The site on this target poses a mixed chemical problem. Its helices offer a nonpolar, partly aromatic patch, while the neighbouring strands crowd it with arginines. A binder must cover the first with greasy side chains and answer the second with negative charge, without letting either spoil the other. The target is a head-tail joining protein from *Sphingomonas*, of the family that links a phage's capsid to its tail. Structures and rankings alike come from computation, not experiment; they may be mistaken, and whether any of these designs really binds is unknown.

Target sequence: MGFSERRRFLVDAGFEEFGEPAEYIDVTAGTKLPVVIRRRDRDEEDRFGNVSIKSRSIIFRVRSWQVRQPQPGDLIEVSGGDLAGLYEVRPDPMLDAKGVWDCPVERRAQ

Starting design, a 64-residue minibinder: PDFDEDDIVDKVEDKLEVVLDEIAKKVLPNGSDEVKDILVLILIKVVMKIVKKVIEALKKMLEN

On the target, F3, F9, L10 and F18 form the nonpolar patch, R6 and R7 border it, and R38, R40, R61 and K98 supply most of the remaining positive charge. The binder meets them with two helices. Helix 1 carries acids, among them D6, D10, E13 and D14, towards the basic residues. Helix 2 lays L41, I44 and M48 over the patch and points K45, K49 and K52 at the target's acidic E16 and E17. This design is the first incumbent.

### Round 1: L20Q, S32G, K45E, V51I

Four mutations enter the starting design together: L20Q, S32G, K45E and V51I. The variant ranks far lower, and the incumbent stays. In the incumbent, L20 packs against target R6 and L10, K45 forms a salt bridge with target E16, and V51 covers target F18; S32, in the loop, has no lasting contact. The variant's pose is too uncertain to supply new contacts. K45E probably hurts by setting a negative charge near E16, but the four effects cannot be separated.

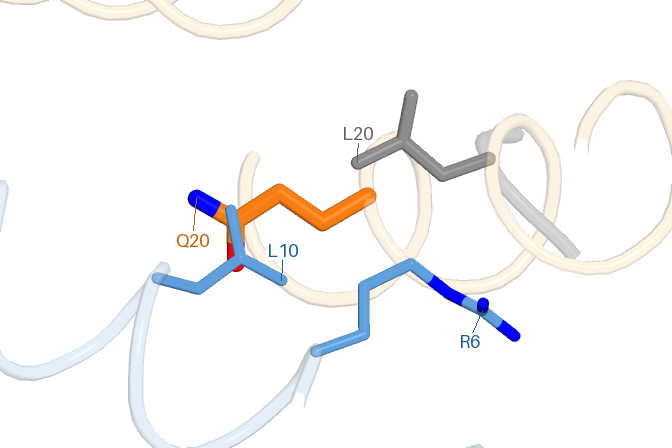
L20Q on helix 1, laid onto the earlier design's pose, with the old side chain gray, the new one orange, and target R6 and L10 blue. Each close-up shows one of several predicted models, with close polar atoms joined by dashes; only those that persist from model to model count as bonds in the text.

### Round 2: V9W, D10Y, L20Q, D37I

The next set, again on the starting design, is V9W, D10Y, L20Q and D37I. It is predicted to bind far worse, so the incumbent is unchanged. V9 packs on target F18 and R38, L20 on R6 and L10, and D37 uses its side chain to hydrogen-bond the backbone of target M1. D10 forms salt bridges with target R40, R61 and K98, despite the nearby like charge of D96, and its backbone also bonds to K98. No reliable pose shows what replaces these contacts. The loss of D10's negative charge is a likely contributor, though not an isolated one.

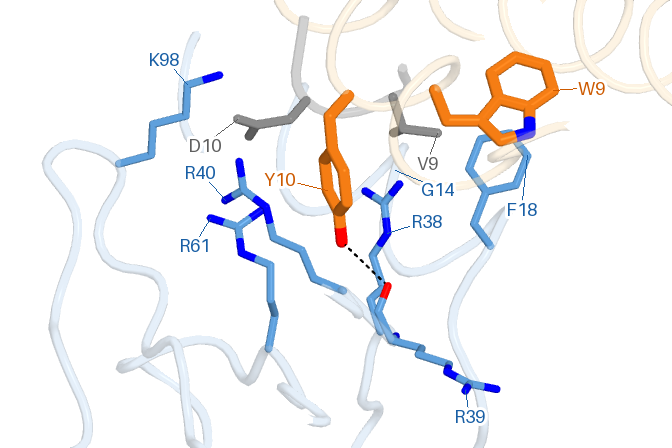
V9W and D10Y on helix 1, beside target F18, R38, R40, R61 and K98.

### Round 3: E17L

A single mutation, E17L, is made on helix 1. It is predicted to be helpful, ranks higher, and becomes the new incumbent. The binder's E17 packs on target F3, R7 and L10 and forms a salt bridge with R7. L17 keeps all three packing contacts and gives up the salt bridge. Elsewhere V40 gains contact with M1 and M48 with L10, while E5 loses F18 and L20 loses R6. The inference is that a nonpolar side chain suits F3 and L10 better than a charged one, enough to repay the lost ion pair.

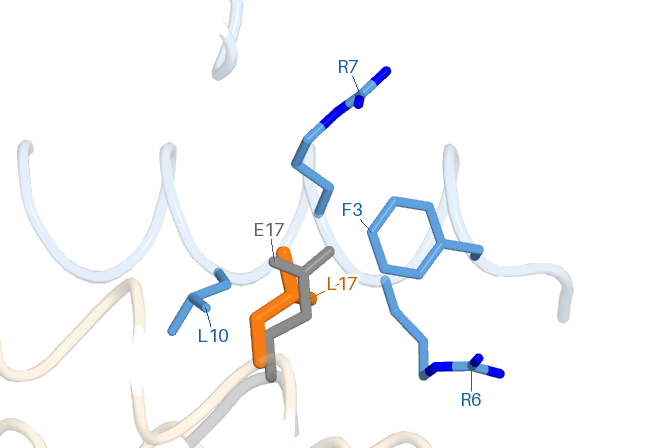
E17L on helix 1, facing target F3, R6, R7 and L10.

### Round 4: I44T

On helix 2 of the new incumbent, I44 becomes threonine. This one mutation ranks far lower and is not kept. I44 packs on target F9 and L10; T44 holds only L10. D37 picks up a salt bridge with target R6, but D6 no longer packs on R38, and V40 and L41 both leave M1. Threonine is smaller and more polar than isoleucine, which plausibly makes it a poor cover for F9.

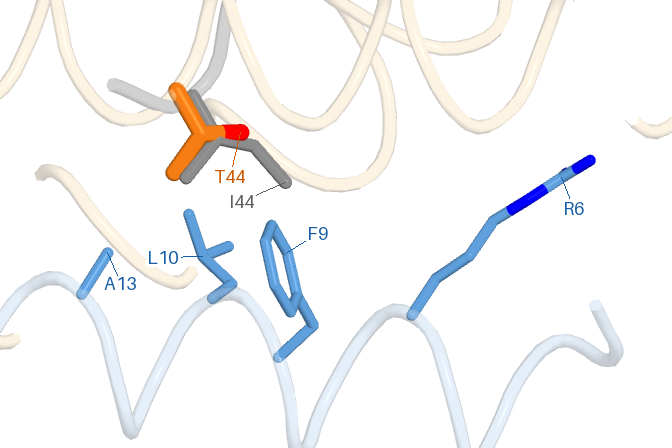
I44T on helix 2, with target R6, F9, L10 and A13.

### Round 5: L16F, D21V, L41G, K45I

This round combines L16F, D21V, L41G and K45I. The variant is predicted to be very harmful, and the incumbent stands. Before the change, L16 packs on target L10, D21 forms a salt bridge with R6, L41 covers M1 and F9, and K45 both packs on F9 and pairs with E16. The model settles on no trustworthy arrangement afterwards. L41G strips away the whole side chain over M1 and F9, a probable cost, but the blame cannot be divided among the four.

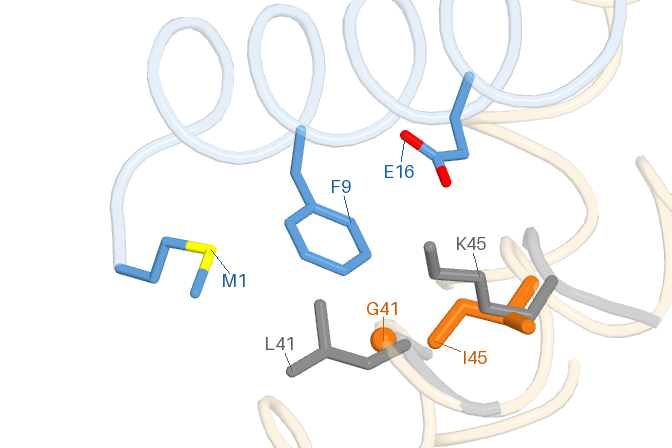
L41G and K45I on helix 2, near target M1, F9 and E16.

### Round 6: D14L, D37V, V40L, I44V

D14L, D37V, V40L and I44V are tried together. The result ranks lower, a plain loss, and is set aside. D14's salt bridge with target K98 gives way to mere packing by L14. V37 only grazes M1, without D37's hydrogen bond; L40 loses V40's contacts with M1 and R6; V44 keeps L10 but not F9. D6 also loses its packing on R38, D10 its backbone bond to K98, and M48 its contact with L10. The shorter V44 may simply reach less of the patch, though no single mutation can be held responsible.

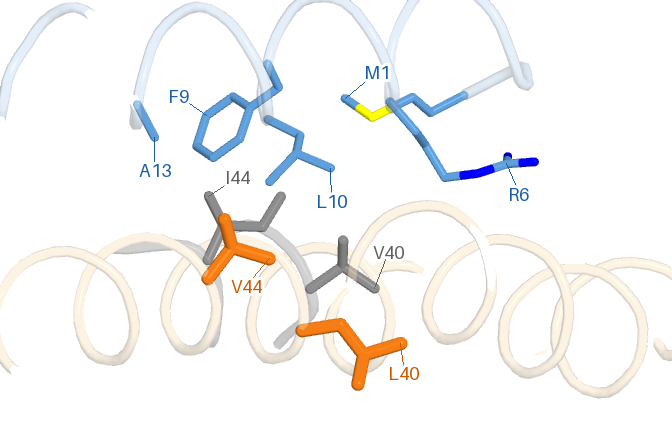
V40L and I44V on helix 2, with target M1, R6, F9, L10 and A13.

### Round 7: L20D

Here L20 alone becomes aspartate. The mutation is predicted to bind worse, and the incumbent remains. L20 has only a marginal contact with target R6, whereas D20 packs on F3 and R6 and forms a salt bridge with R6. D37 gains a salt bridge to the same arginine, while D21 loses its own; V40 leaves M1 and M48 leaves L10. The local contacts look richer, so they do not explain the lower rank.

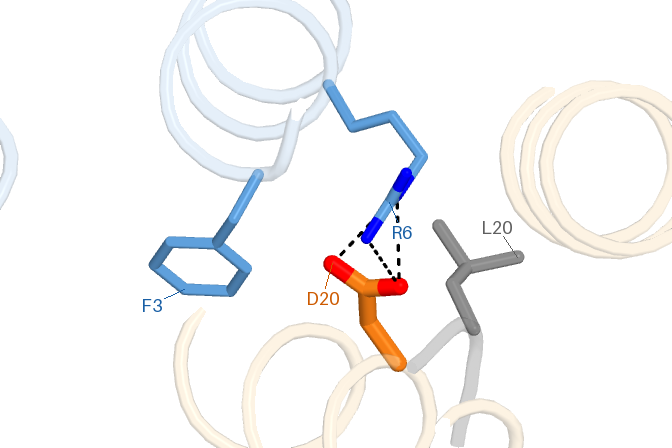
L20D on helix 1, beside target F3 and R6.

### Round 8: D6Y, D10Q, D21Y, K49A

Four charged residues change at once: D6Y, D10Q, D21Y and K49A. The variant ranks far lower and is dropped. D6 packs on target R38 and R40 and forms salt bridges with R38, R40 and R61; Y6 retains only packing on R40. Q10 has just a faint touch on R61 and K98 in place of D10's salt bridges. Y21 does hydrogen-bond and pack on R6, but A49 all but loses target E17. D37 gains a salt bridge with R6, V9 leaves R38, and E13 loses L10 and K98. Neutral side chains cannot answer the arginines' charge, which probably matters here, although the set is not separable.

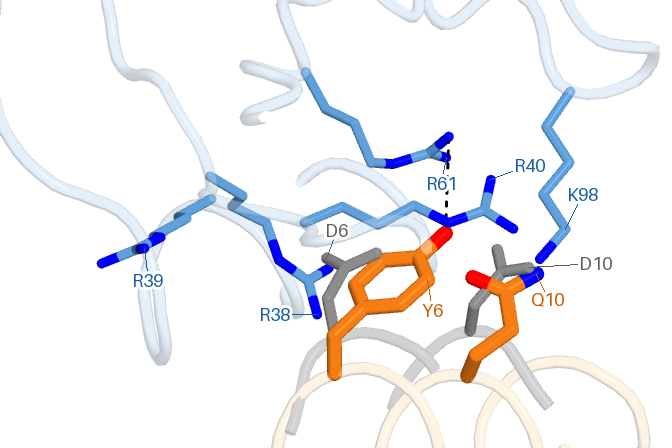
D6Y and D10Q on helix 1, facing target R38, R39, R40, R61 and K98.

### Round 9: E5K, K15I, L17E

E5K, K15I and L17E are introduced, the last restoring the original residue at position 17. The variant is predicted to be harmful, and the incumbent holds. K5 packs on target F18 more firmly than E5 does, and position 15 has no steady contact either way. The binder's E17 regains its salt bridge with R7 but packs only on L10, losing F3. D4 gains a side-chain bond to the backbone of D41 and D6 packs on R39, while V40 loses M1, M48 loses L10, and K52 loses its bond to the backbone of the target's E17. This agrees with a preference for a nonpolar residue at position 17, without proving it.

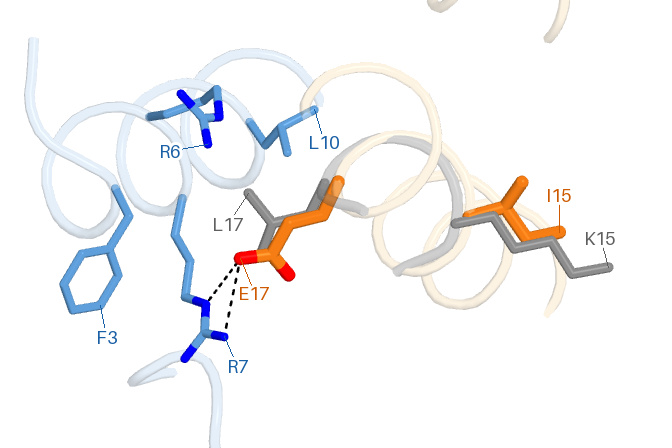
K15I and L17E on helix 1, with target F3, R6, R7 and L10.

### Round 10: D14Q

The only mutation is D14Q. It ranks lower, and the incumbent is retained. D14 forms a salt bridge with target K98; Q14 has no lasting contact. D6 also stops packing on R38, and D10 loses its backbone bond to K98 along with its close approach to D96. Glutamine is polar but uncharged, so the likely cost is the lost attraction to K98.

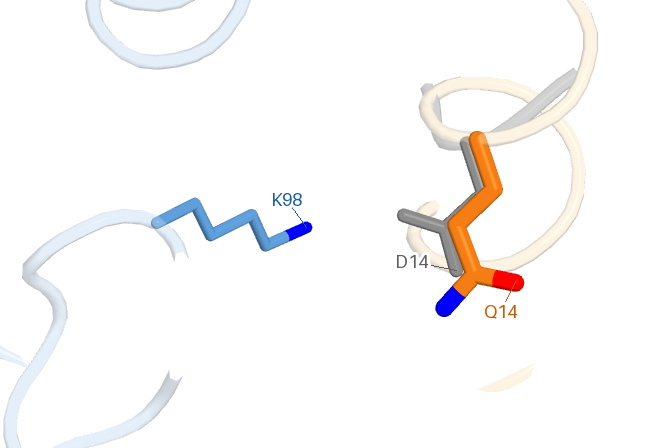
D14Q on helix 1, near target K98.

### Round 11: E13V, D37V, I44Y

E13V, D37V and I44Y are combined. The trio is predicted to bind far worse, leaving the incumbent in place. E13 packs on target L10 and forms salt bridges with R38 and K98, D37 bonds to and packs on M1, and I44 covers F9 and L10. The variant's placement is not dependable enough to read new contacts. Valine cannot replace E13's charge, a probable part of the loss, but the other two mutations confound it.

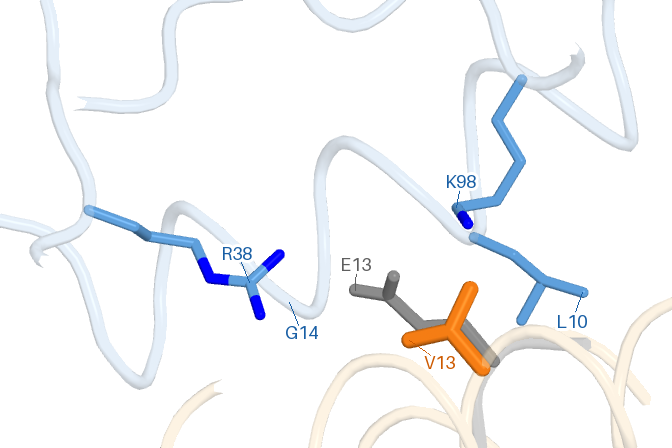
E13V on helix 1, with target L10, G14, R38 and K98.

### Round 12: A24R

A24 alone becomes arginine. The mutation is predicted to be harmless: it ranks about level, and the incumbent stays. A24 has a slight contact with target R6, while R24 packs on it despite the like charge. V40 loses its contact with M1. Added packing and charge repulsion may roughly cancel.

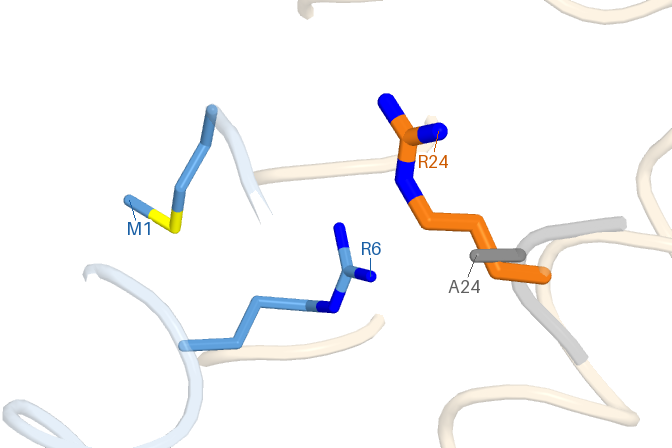
A24R on helix 1, with target M1 and R6.

### Round 13: D2P, L41Q, K45L

D2P, L41Q and K45L are made together. The variant ranks higher and becomes the incumbent. Position 2 makes no steady contact before or after. Q41 keeps L41's packing on target F9 but loses M1, and L45 also stays on F9 while giving up K45's salt bridge with E16. L20 regains R6, and V40 loses M1. A nonpolar L45 beside F9 is a reasonable source of the gain, but the credit cannot be assigned.

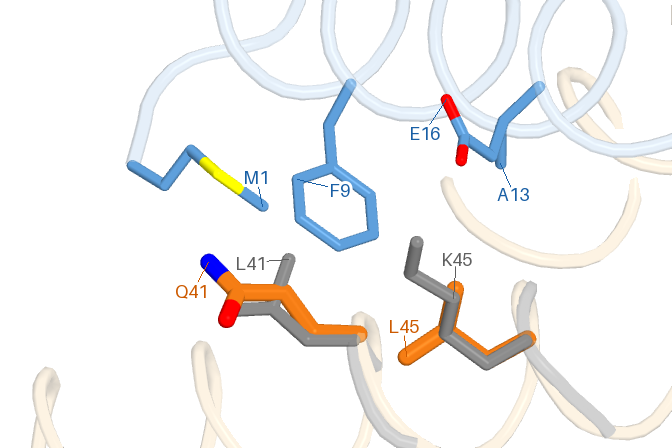
L41Q and K45L on helix 2, with target M1, F9, A13 and E16.

### Round 14: D7G, D21H, M48A

The new incumbent receives D7G, D21H and M48A. The set is predicted to be very harmful and is not carried forward. D7 has a weak contact with target R40, D21 forms a salt bridge with R6, and M48 packs on L10, A13 and G14. No firm pose emerges for the variant. Alanine is much smaller than methionine and probably leaves that surface less covered, though the three effects remain entangled.

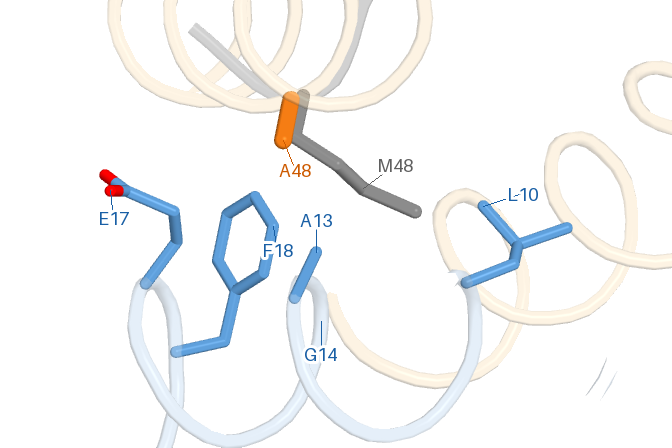
M48A on helix 2, over target L10, A13, G14, E17 and F18.

### Round 15: E5Q, L20M, I44Q

E5Q, L20M and I44Q come next. The variant ranks far lower, and the incumbent survives. Q5 packs on target F18 more fully than E5, but M20 loses R6 and Q44 keeps only L10, not F9. K49 also stops packing on the target's E17. A polar side chain at position 44 is again a likely fault, in line with I44T, which was tested alone.

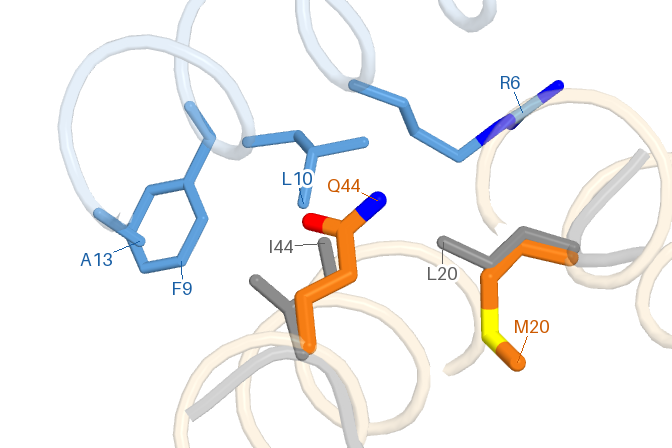
L20M on helix 1 and I44Q on helix 2, with target R6, F9, L10 and A13.

### Round 16: D7E, L20D, A24R, V51A

D7E, L20D, A24R and V51A are applied together. The variant is predicted to be helpful, ranks higher, and replaces the incumbent. E7 touches target R40 as lightly as D7 did. D20 forms a salt bridge with R6, R24 packs on R6 despite the like charge, and A51 nearly loses F18. E5 gains F18 and L17 gains F3, while D4 comes near the like charge of D41; D21 loses its salt bridge with R6, V40 leaves R6, and M48 leaves L10. D20 may offset the repulsion between R24 and R6. Since L20D alone ranked lower and A24R alone about level, both on an earlier incumbent, the gain belongs to the combination.

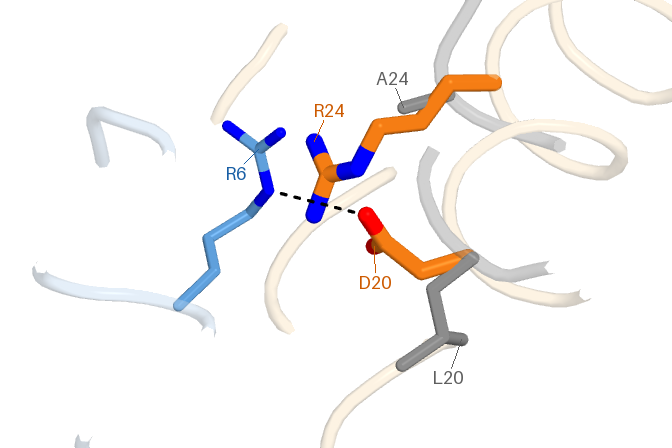
L20D and A24R on helix 1, both beside target R6.

### What the site asks of a binder

The round 16 design is the best overall and ranks far higher than the starting design.

Final design: PPFDEDEIVDKVEDKLLVVDDEIRKKVLPNGSDEVKDILVQILILVVMKIAKKVIEALKKMLEN

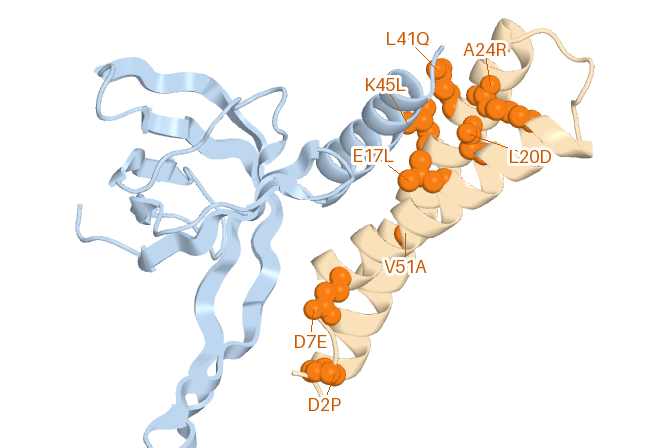
The whole final complex, target pale blue and binder pale orange, with the side chains that differ from the start as orange spheres.

The predictions favor a binder that divides its labor. On helix 1, positions 6, 10, 13 and 14 call for acids facing R38, R40, R61 and K98. The evidence is clearest at D14, where glutamine alone ranks lower; neutral replacements at the other three appear only in losing groups. Position 17 favors leucine against F3 and L10, even at the price of a salt bridge with R7.

On helix 2, position 44 wants a bulky nonpolar side chain over F9 and L10. Threonine alone fails badly there, and valine, tyrosine and glutamine all sit in losing sets. M48 and D37 are worth keeping, though their replacements were never tested alone. Leucine at 45 and glutamine at 41 are acceptable within a successful group, whereas K45E, K45I and L41G occur only in unsuccessful ones. K49 and K52 still meet the target's E17.

Around R6, context rules: aspartate at position 20 ranks lower alone but belongs to the best combination, with arginine at 24. What the predictions advise against is neutralizing the acids that face the basic strands, or placing small or polar residues over F9.